Our starting design is a nanobody that sits across a largely helical, hydrophobic face of its target, a LysR-family regulatory helix-turn-helix protein from an unclassified Variovorax. Every structure and every effect on binding here comes from computation rather than experiment.

The target is: MHQMNSMDMNLLAALDALLSTGSVSAAAERMHLSAPAMSHTLARIREALGDSVLVRAGRKLIPTPRAQAMREPLRRLMADALLLM

The starting nanobody is: EVQLVESGGGLVQPGGSLRLSCAASGRILIPLFAGWYRQAPGKGRELVAGIDGDGRTTGYADSVKGRFTISRDNAKNTLYLQMNSLRPEDTAVYYCAFYLLAEGPDGPYIYKYWGQGTLVTVSS

Folding the sequences together gives this model.
């Protein structure tokens, strides 16, 4: 996974949903996936980035410092993609 | 740091064709969404074609659908725009932009890079 040649929009959209909601179940609903499928997707994202991305704080997932810093460029990327796709 | 090199602009008659290229170089980990934008005189910059990181999903502004084709070669980190059936209203400065996962000070990070722009003039 660290040697992925590209990341598709589905993986990036899932990351955006996870960071926006702070909840695997809410992100899964937003992406029309089961909660187990979204958990698997998060594992793929962690492998691609080499980072935990989200860590548990009580009942919520919170971003790592690196993931938090990525939110703005990710949101900008998703906004550009949404204009055409 | 990543650098973008654009090429392929110029003067062309209506109905003609041009192919734009944009090569990204530097420490790139994963290519992400990329697009071609254009800005006509006195107008805002608009996204006219986009492509996802693996090159499978593309999208186009209505004004260019059927005439323009975006593609990418991730082995060369290069983005292309094939422009056919060009019209005077396609006259603009065309910019490539890449979103990339690339090496940053604290590890991989998402960056957006812009090309310098290349002028396309379609003369009636």
């Amino acid at each position: 996974m660290h040697q992925m040649n590209s990341m598709d929009m589905n993986l990036l959209a899932a990351l955006d949903a996870l960071l926006s909601t702070g909840s695997v179940s809410a992100a899964a609903e937003r992406m029309h996936l089961s909660a187990p499928a979204m958990s698997h997707t998060l594992a793929r994202i962690r492998e691609a980035l080499g980072d935990s991305v989200l860590v548990r704080a009580g009942r919520k997932l919170i971003p790592t410092p690196r993931a938090q810093a990525m939110r703005e460029p990710l949101r900008r990327l998703m906004a550009d993609a949404l204009l055409l796709m | 740091e990543v650098q973008l090199v654009e090429s392929g602009g110029g003067l062309v008659q209506p109905g003609g064709s041009l192919r734009l290229s944009c090569a990204a170089s530097g420490r790139i980990l994963i290519p992400l969404f990329a697009g071609w934008y254009r800005q006509a005189p006195g107008k805002g910059r608009e996204l006219v074609a986009g492509i996802d990181g693996d090159g499978r999903t593309t999208g186009y502004a209505d004004s260019v659908k059927g005439r323009f084709t975006i593609s990418r070669d991730n082995a060369k980190n290069t983005l292309y725009l094939q422009m056919n059936s060009l019209r005077p209203e396609d006259t603009a400065v065309y910019y490539c932009a890449f979103y990339l996962l690339a090496e940053g000070p604290d590890g991989p990070y998402i960056y957006k890079y812009w090309g310098q722009g290349t002028l396309v003039t379609v003369s009636s």

Numbering runs sequentially along each chain, without an antibody scheme. The binder's CDR1 and CDR2 loops cover the target's N-terminal stretch and C-terminal end, while CDR3 lies along the helix from target R66 onward. Binder Y37, Y99 and K112 converge on target D80. All replacements are in the binder.

We begin with D52F+Y109L. In CDR2, D52 rests against target M9. In CDR3, Y109 covers target A69, M70 and P73 and hydrogen-bonds to the A69 backbone. The variant ranks better and becomes the current lead, on which we build. F52 reaches target M9, L12 and A81, while L109 lies against target R66, A69 and M70 without the hydrogen bond. A ring plausibly suits the greasy patch at position 52 better than a carboxylate, though either replacement could be responsible.

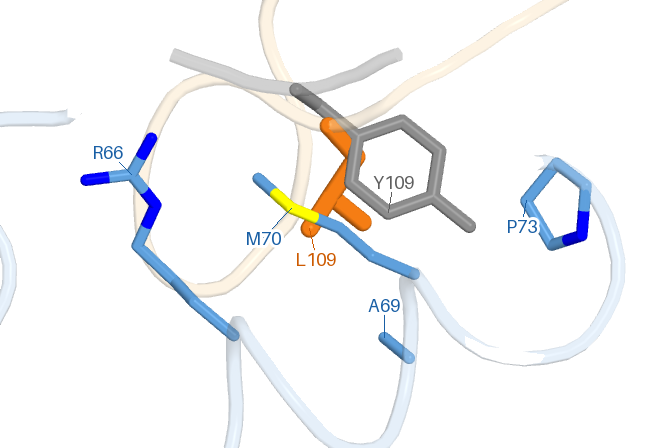
Y109L, with the old side chain gray, the new one orange, and target R66, A69, M70 and P73 blue. These views use one predicted model apiece and draw its polar contacts as dashes; the description keeps to bonds found in a majority of the models.

Next comes L32F+Y99F. L32 in CDR1 touches target L77, and Y99 lies against target R76 and L77 while hydrogen-bonding to D80. This ranks far worse, and no reliable pose emerges. Phenylalanine lacks the hydroxyl for that bond and may also crowd position 32.

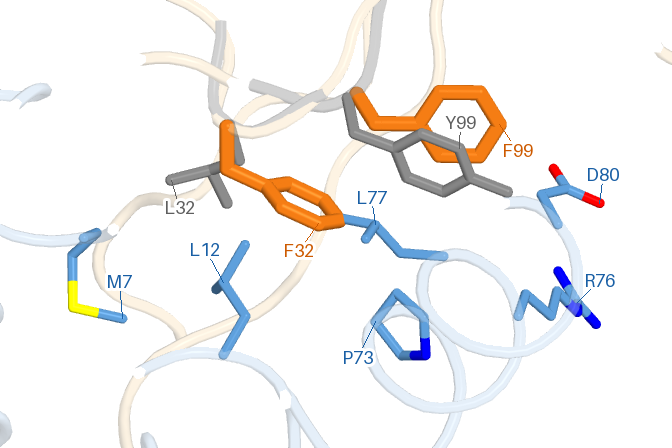
L32F+Y99F laid onto the earlier pose, near target M7, L12, L77 and D80.

In F52Y+G59R, we alter the ring that meets target M9, L12 and A81, and a CDR2 glycine that grazes target L84. The result ranks far worse. The binder sits differently, with Y52 bonding to the backbone of target A79 and R59 forming a salt bridge with target D80. Attractive new polar contacts apparently do not make up for leaving the earlier arrangement.

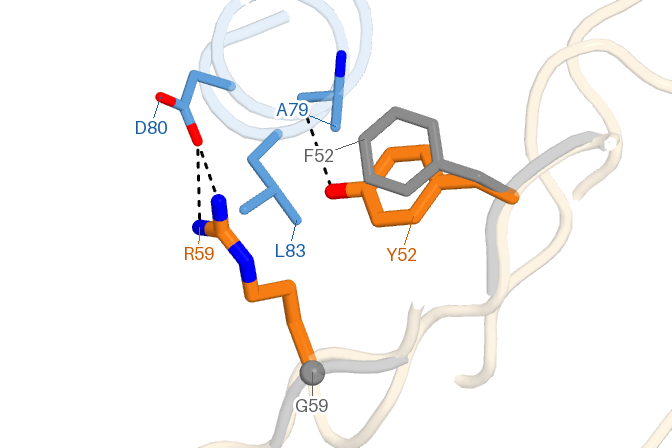
F52Y+G59R, with the old binder laid onto the new pose, beside target A79, D80 and L83.

Now take D54L+I110L. D54 in CDR2 has no lasting contact, whereas I110 in CDR3 nestles among target M70, P73 and L74. The pair ranks worse. L54 finds no partner and L110 keeps the same neighbours, but binder F33 loses target A81 and F52 loses target L12. Perhaps the altered side-chain shape nudges the other loops.

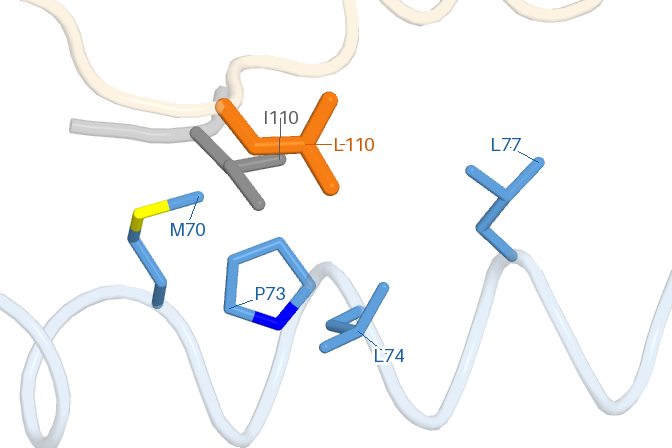
I110L among target M70, P73, L74 and L77.

D54F+I110F puts rings at the same two sites, one free of steady contact, the other facing target M70, P73 and L74. It ranks far worse. F54 meets target M7 and D8, and F110 adds target L12 and L15, yet the pose shifts and the same F33 and F52 contacts vanish. The added bulk probably displaces existing packing.

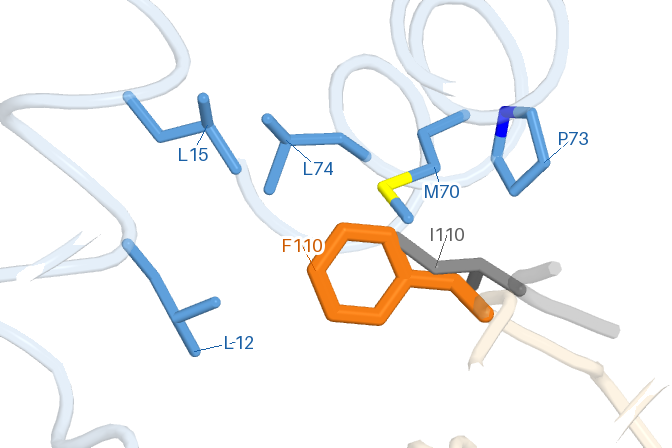
I110F with target L12, L15, M70, P73 and L74.

F52R+D106V changes the ring against target M9, L12 and A81, plus a CDR3 aspartate skimming target P65 and R66. The ranking is about level, so the current lead stays. R52 keeps only target M9, V106 leans on target R66, and binder Y99 gains a bond to the backbone of target R76. Gains elsewhere may offset the lost ring.

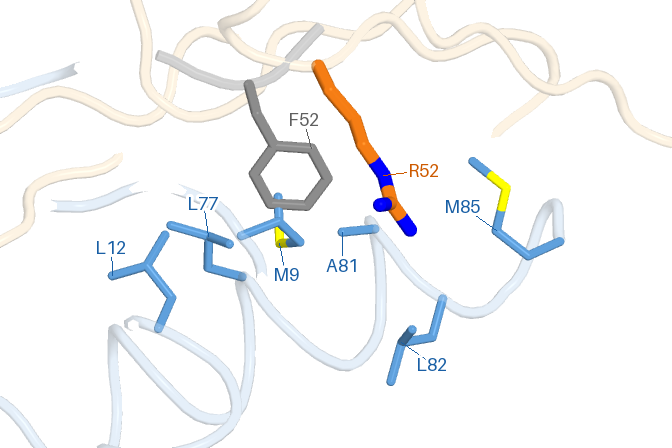
F52R near target M9, L12, A81 and M85.

Consider F33I+G53E. F33 in CDR1 presses on target L77 and A81, while G53 in CDR2 has no steady partner. This variant ranks far worse and cannot be placed with confidence. Losing the ring could weaken the packing, or glutamate might not fit where glycine did.

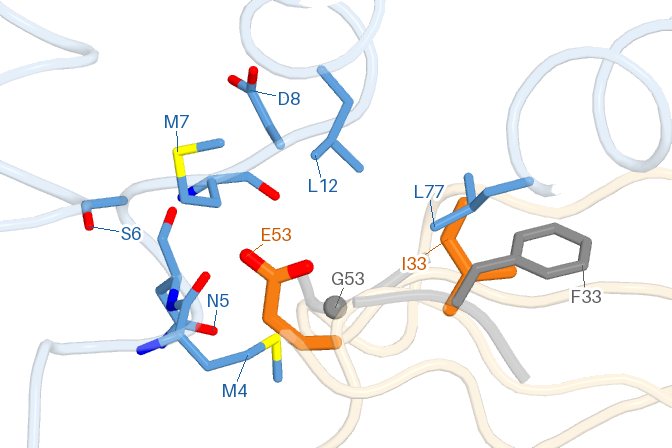
F33I+G53E laid onto the earlier pose, near target M4 through D8, L12 and L77.

With Y99L+I110V, we replace the tyrosine bonded to target D80 and the isoleucine against target M70, P73 and L74. The ranking is far worse, with no dependable pose. Both side chains shrink and a hydroxyl disappears, which likely undermines the seating of CDR3 on the helix.

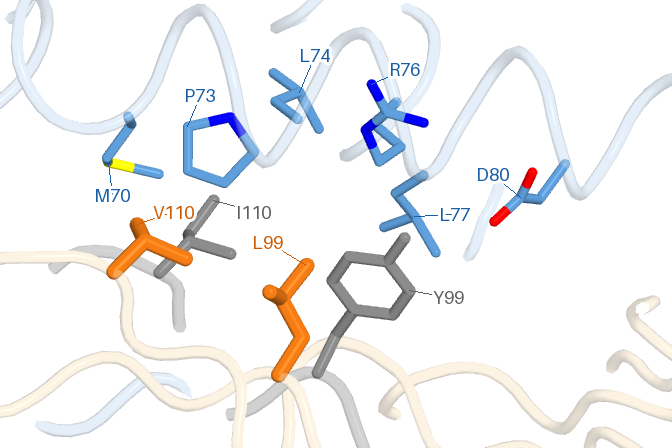
Y99L+I110V with target M70, P73, L74, R76, L77 and D80.

F52W+L109G enlarges the ring facing target M9, L12 and A81 and removes the side chain covering target R66, A69 and M70. It ranks about the same and is not kept. W52 adds target L77 and M78, while G109 only brushes target M70. The effects may cancel, or both positions may simply be tolerant.

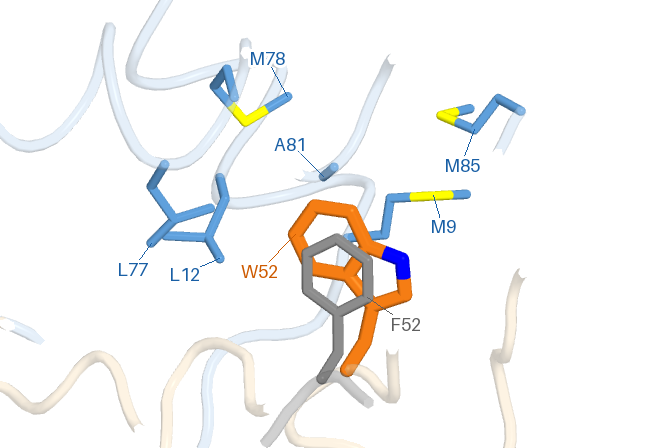
W52 replacing F52, among target M9, L12, L77, M78 and A81.

In L101R+G107Y, both CDR3 residues start with only glancing contacts, L101 to target L49 and M70, and G107 to target R66. This one ranks worse. R101 meets target L49 and the Y107 backbone bonds to target R66, but binder L32, F33 and F52 each lose hydrophobic contact. A charge may be unwelcome beside target L49, or the loop may need its flexible glycine.

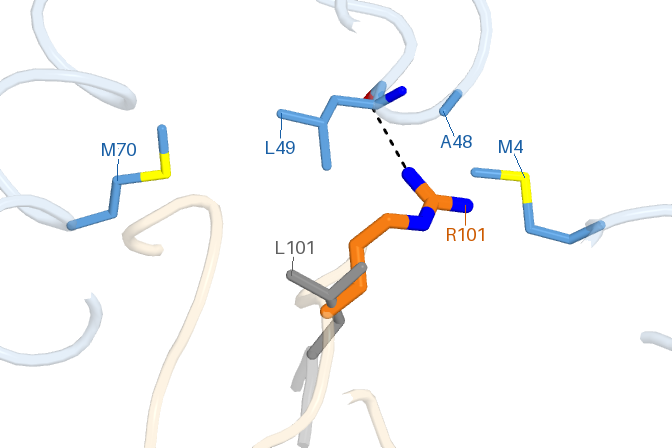
L101R beside target M4, A48, L49 and M70.

We turn to L32M+G50W, where L32 touches target L77 and G50 in CDR2 just reaches target L84. It ranks far worse, leaving the pose uncertain. Tryptophan in a glycine's space is the natural suspect, although methionine's effect cannot be separated out.

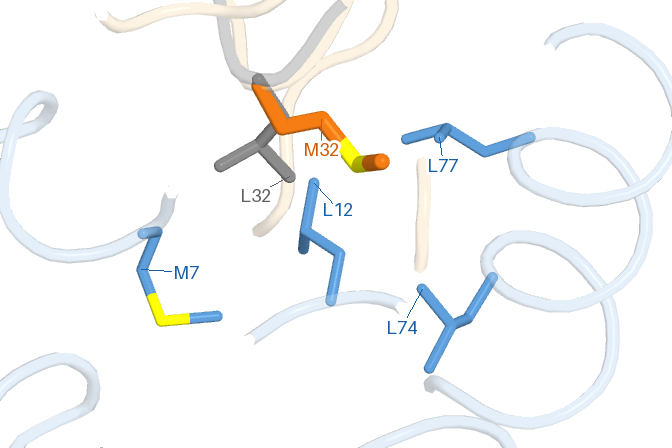
L32M laid onto the earlier pose, with target M7, L12, L74 and L77.

I28Y+G59M alters a CDR1 residue with no steady contact and another glycine near target L84. Again the variant ranks far worse, without a trustworthy pose. Both long side chains tried at position 59 accompany a disrupted arrangement, suggesting limited room there.

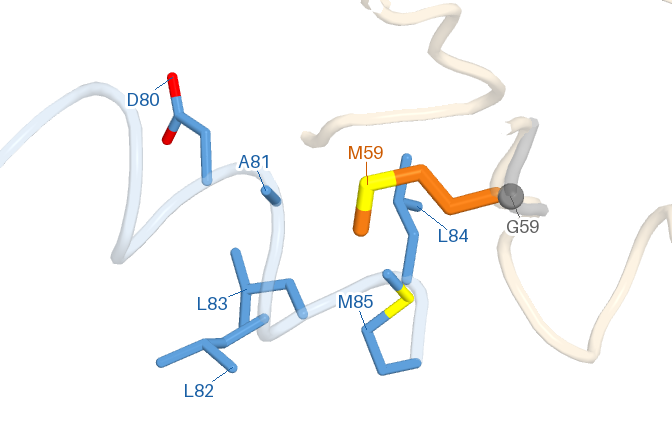
G59M laid onto the earlier pose, beside target D80 through M85.

In P31S+D106G, the CDR1 proline has no persistent contact in the current lead, and D106 skims target P65 and R66. The variant ranks better, and both replacements carry forward. S31 still has no steady partner and G106 only grazes target R66, but binder I30 now meets target N5 and P108 rests on target R66. The new residues' own contacts explain little; added flexibility may let their neighbours settle.

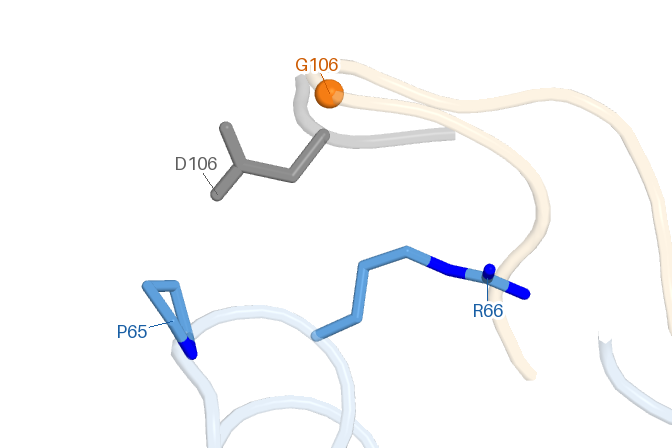
D106G beside target P65 and R66.

T57V+T58I changes adjacent CDR2 threonines, the first touching target M9 and the second nothing consistently. Against the current lead, it ranks worse. Neither new residue holds a contact, and binder F33 and F52 gain target L84 while losing A81 and L12, respectively. The threonine hydroxyls may help shape this stretch.

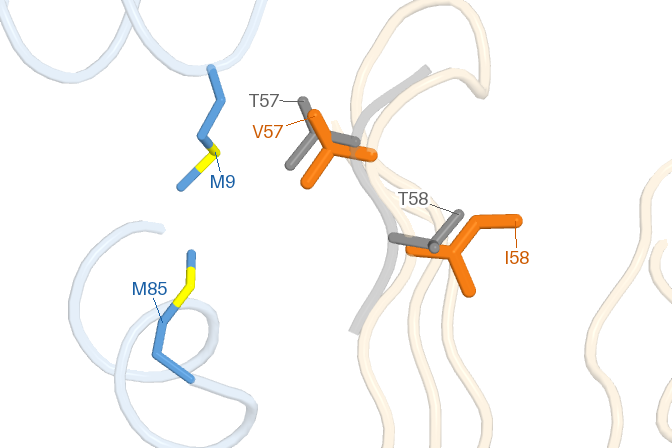
T57V+T58I with target M9 and M85.

Next is P108I+K112R in CDR3. P108 lies against target R66 and bonds to it through the backbone, and K112 forms a salt bridge with target D80. The ranking hardly moves, and the current lead stands. I108 preserves both interactions, as one might expect at least for a backbone bond. R112 gives up the salt bridge and sits by the like-charged target R76, so that bridge may be dispensable.

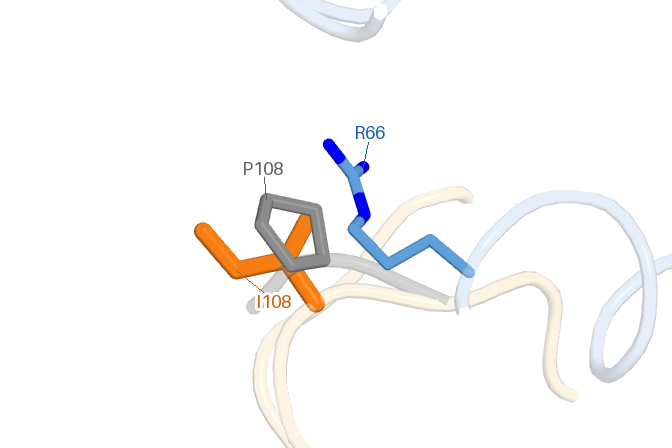
P108I beside target R66.

F33I+R56N replaces the ring on target L77 and A81, along with a CDR2 arginine lacking steady contact. It ranks far worse. I33 keeps those neighbours and adds target L84, but the binder's framework residues Y37 and L47 lose their hold on target D80. Since both variants containing F33I fare badly, the ring probably helps seat the binder, though neither isolates it.

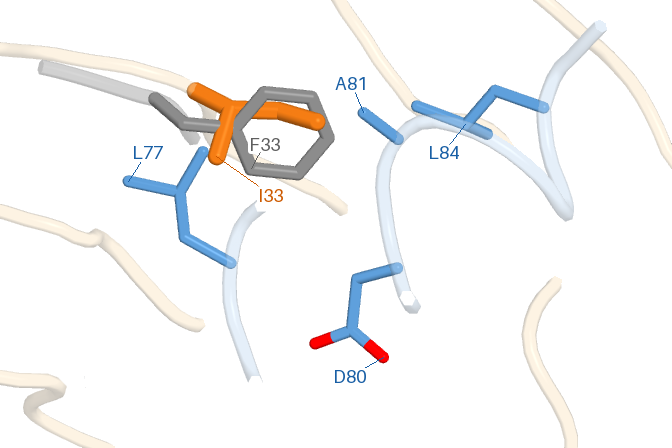
F33I among target L77, D80, A81 and L84.

Y99T+G107Q changes the tyrosine spanning target R76, L77 and D80 and the glycine grazing target R66. Here too the ranking is far worse. T99 makes no lasting contact, Q107 adds little, and the pose shifts. Threonine has a hydroxyl but presumably lacks the reach to use it.

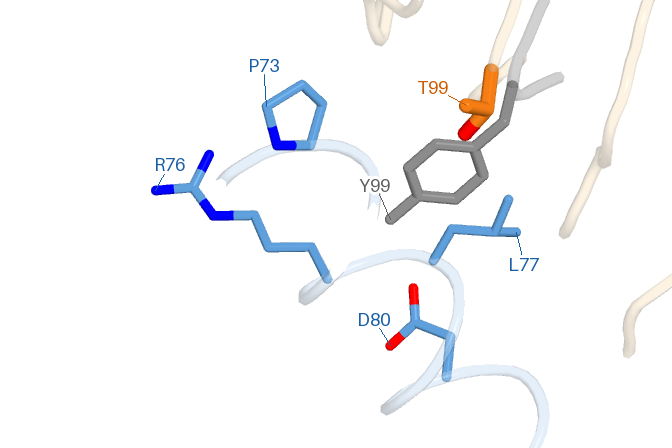
Y99T near target P73, R76, L77 and D80.

In L101F+P108N, we replace a leucine now resting on target L49 and the proline engaging target R66. This ranks better and becomes the current lead. F101 spans target L49 and M70, and N108 retains the backbone bond. Over in CDR1, I30 moves onto target M7 and A48, and S31 pairs its backbone with that of target N5. The larger ring plausibly fills a hydrophobic gap, although asparagine may contribute through loop shape.

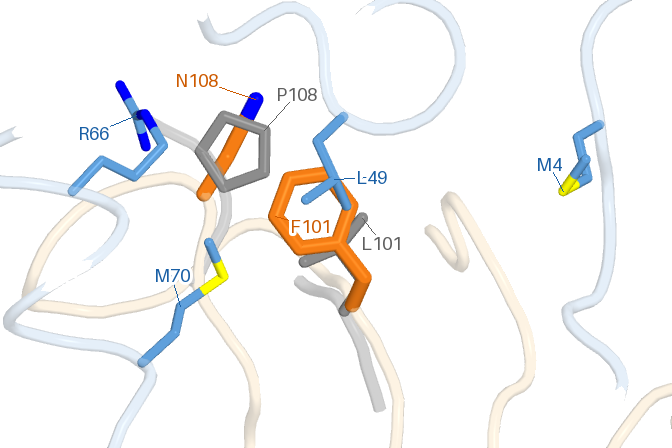
L101F+P108N with target M4, L49, R66 and M70.

T58I+N108P changes a threonine with no steady contact and restores proline where the backbone bonds to target R66. It ranks far worse. That bond survives, but the newly gained CDR1 contacts disappear. N108 may matter indirectly, or the fault may lie with T58I, which also appeared in an earlier losing variant; the local contacts do not tell us which.

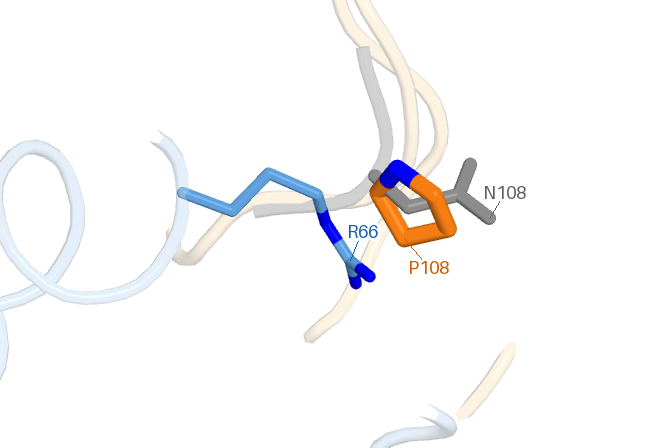
N108P beside target R66.

The best design overall therefore carries P31S+D52F+L101F+D106G+P108N+Y109L. It ranks far better than the start, and its interface is predicted with confidence.

Its sequence is: EVQLVESGGGLVQPGGSLRLSCAASGRILISLFAGWYRQAPGKGRELVAGIFGDGRTTGYADSVKGRFTISRDNAKNTLYLQMNSLRPEDTAVYYCAFYLFAEGPGGNLIYKYWGQGTLVTVSS

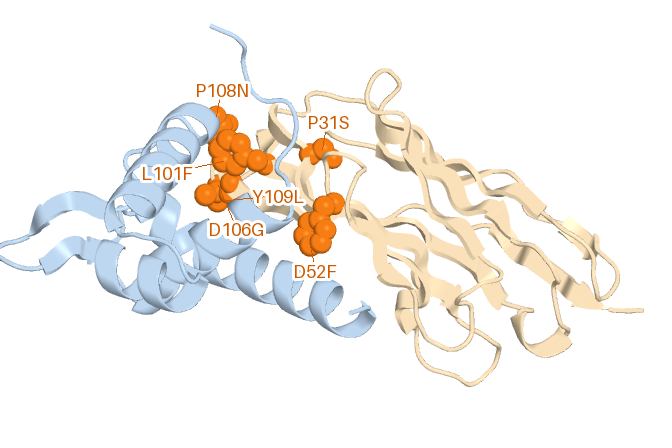
The whole final complex, with the target pale blue, the binder pale orange and side chains that differ from the start as orange spheres.

So what does this target want? Remembering that replacements came in pairs, the predictions favor broad hydrophobic coverage around a polar anchor, target D80. Binder Y37 and Y99 hydrogen-bond to it, and Y99 appears to need both its reach and its hydroxyl. Around that anchor, the favored binder has L32 and an aromatic F33 on target L77, I110 against target M70, P73 and L74, and F101 across target L49 and M70. Phenylalanine at position 52 suits target M9, L12 and A81, although variants with tryptophan or arginine there hold level.

At the edges, the predictions favor backbone hydrogen bonds, from small S31 and G53 to the target's N-terminal loop and from N108 to target R66. They argue against bulk at binder G50 and G59, reshaping I110, making T57 and T58 hydrophobic, and giving up F33 or Y99. Above all, they disfavor new contacts that come at the expense of the central packing.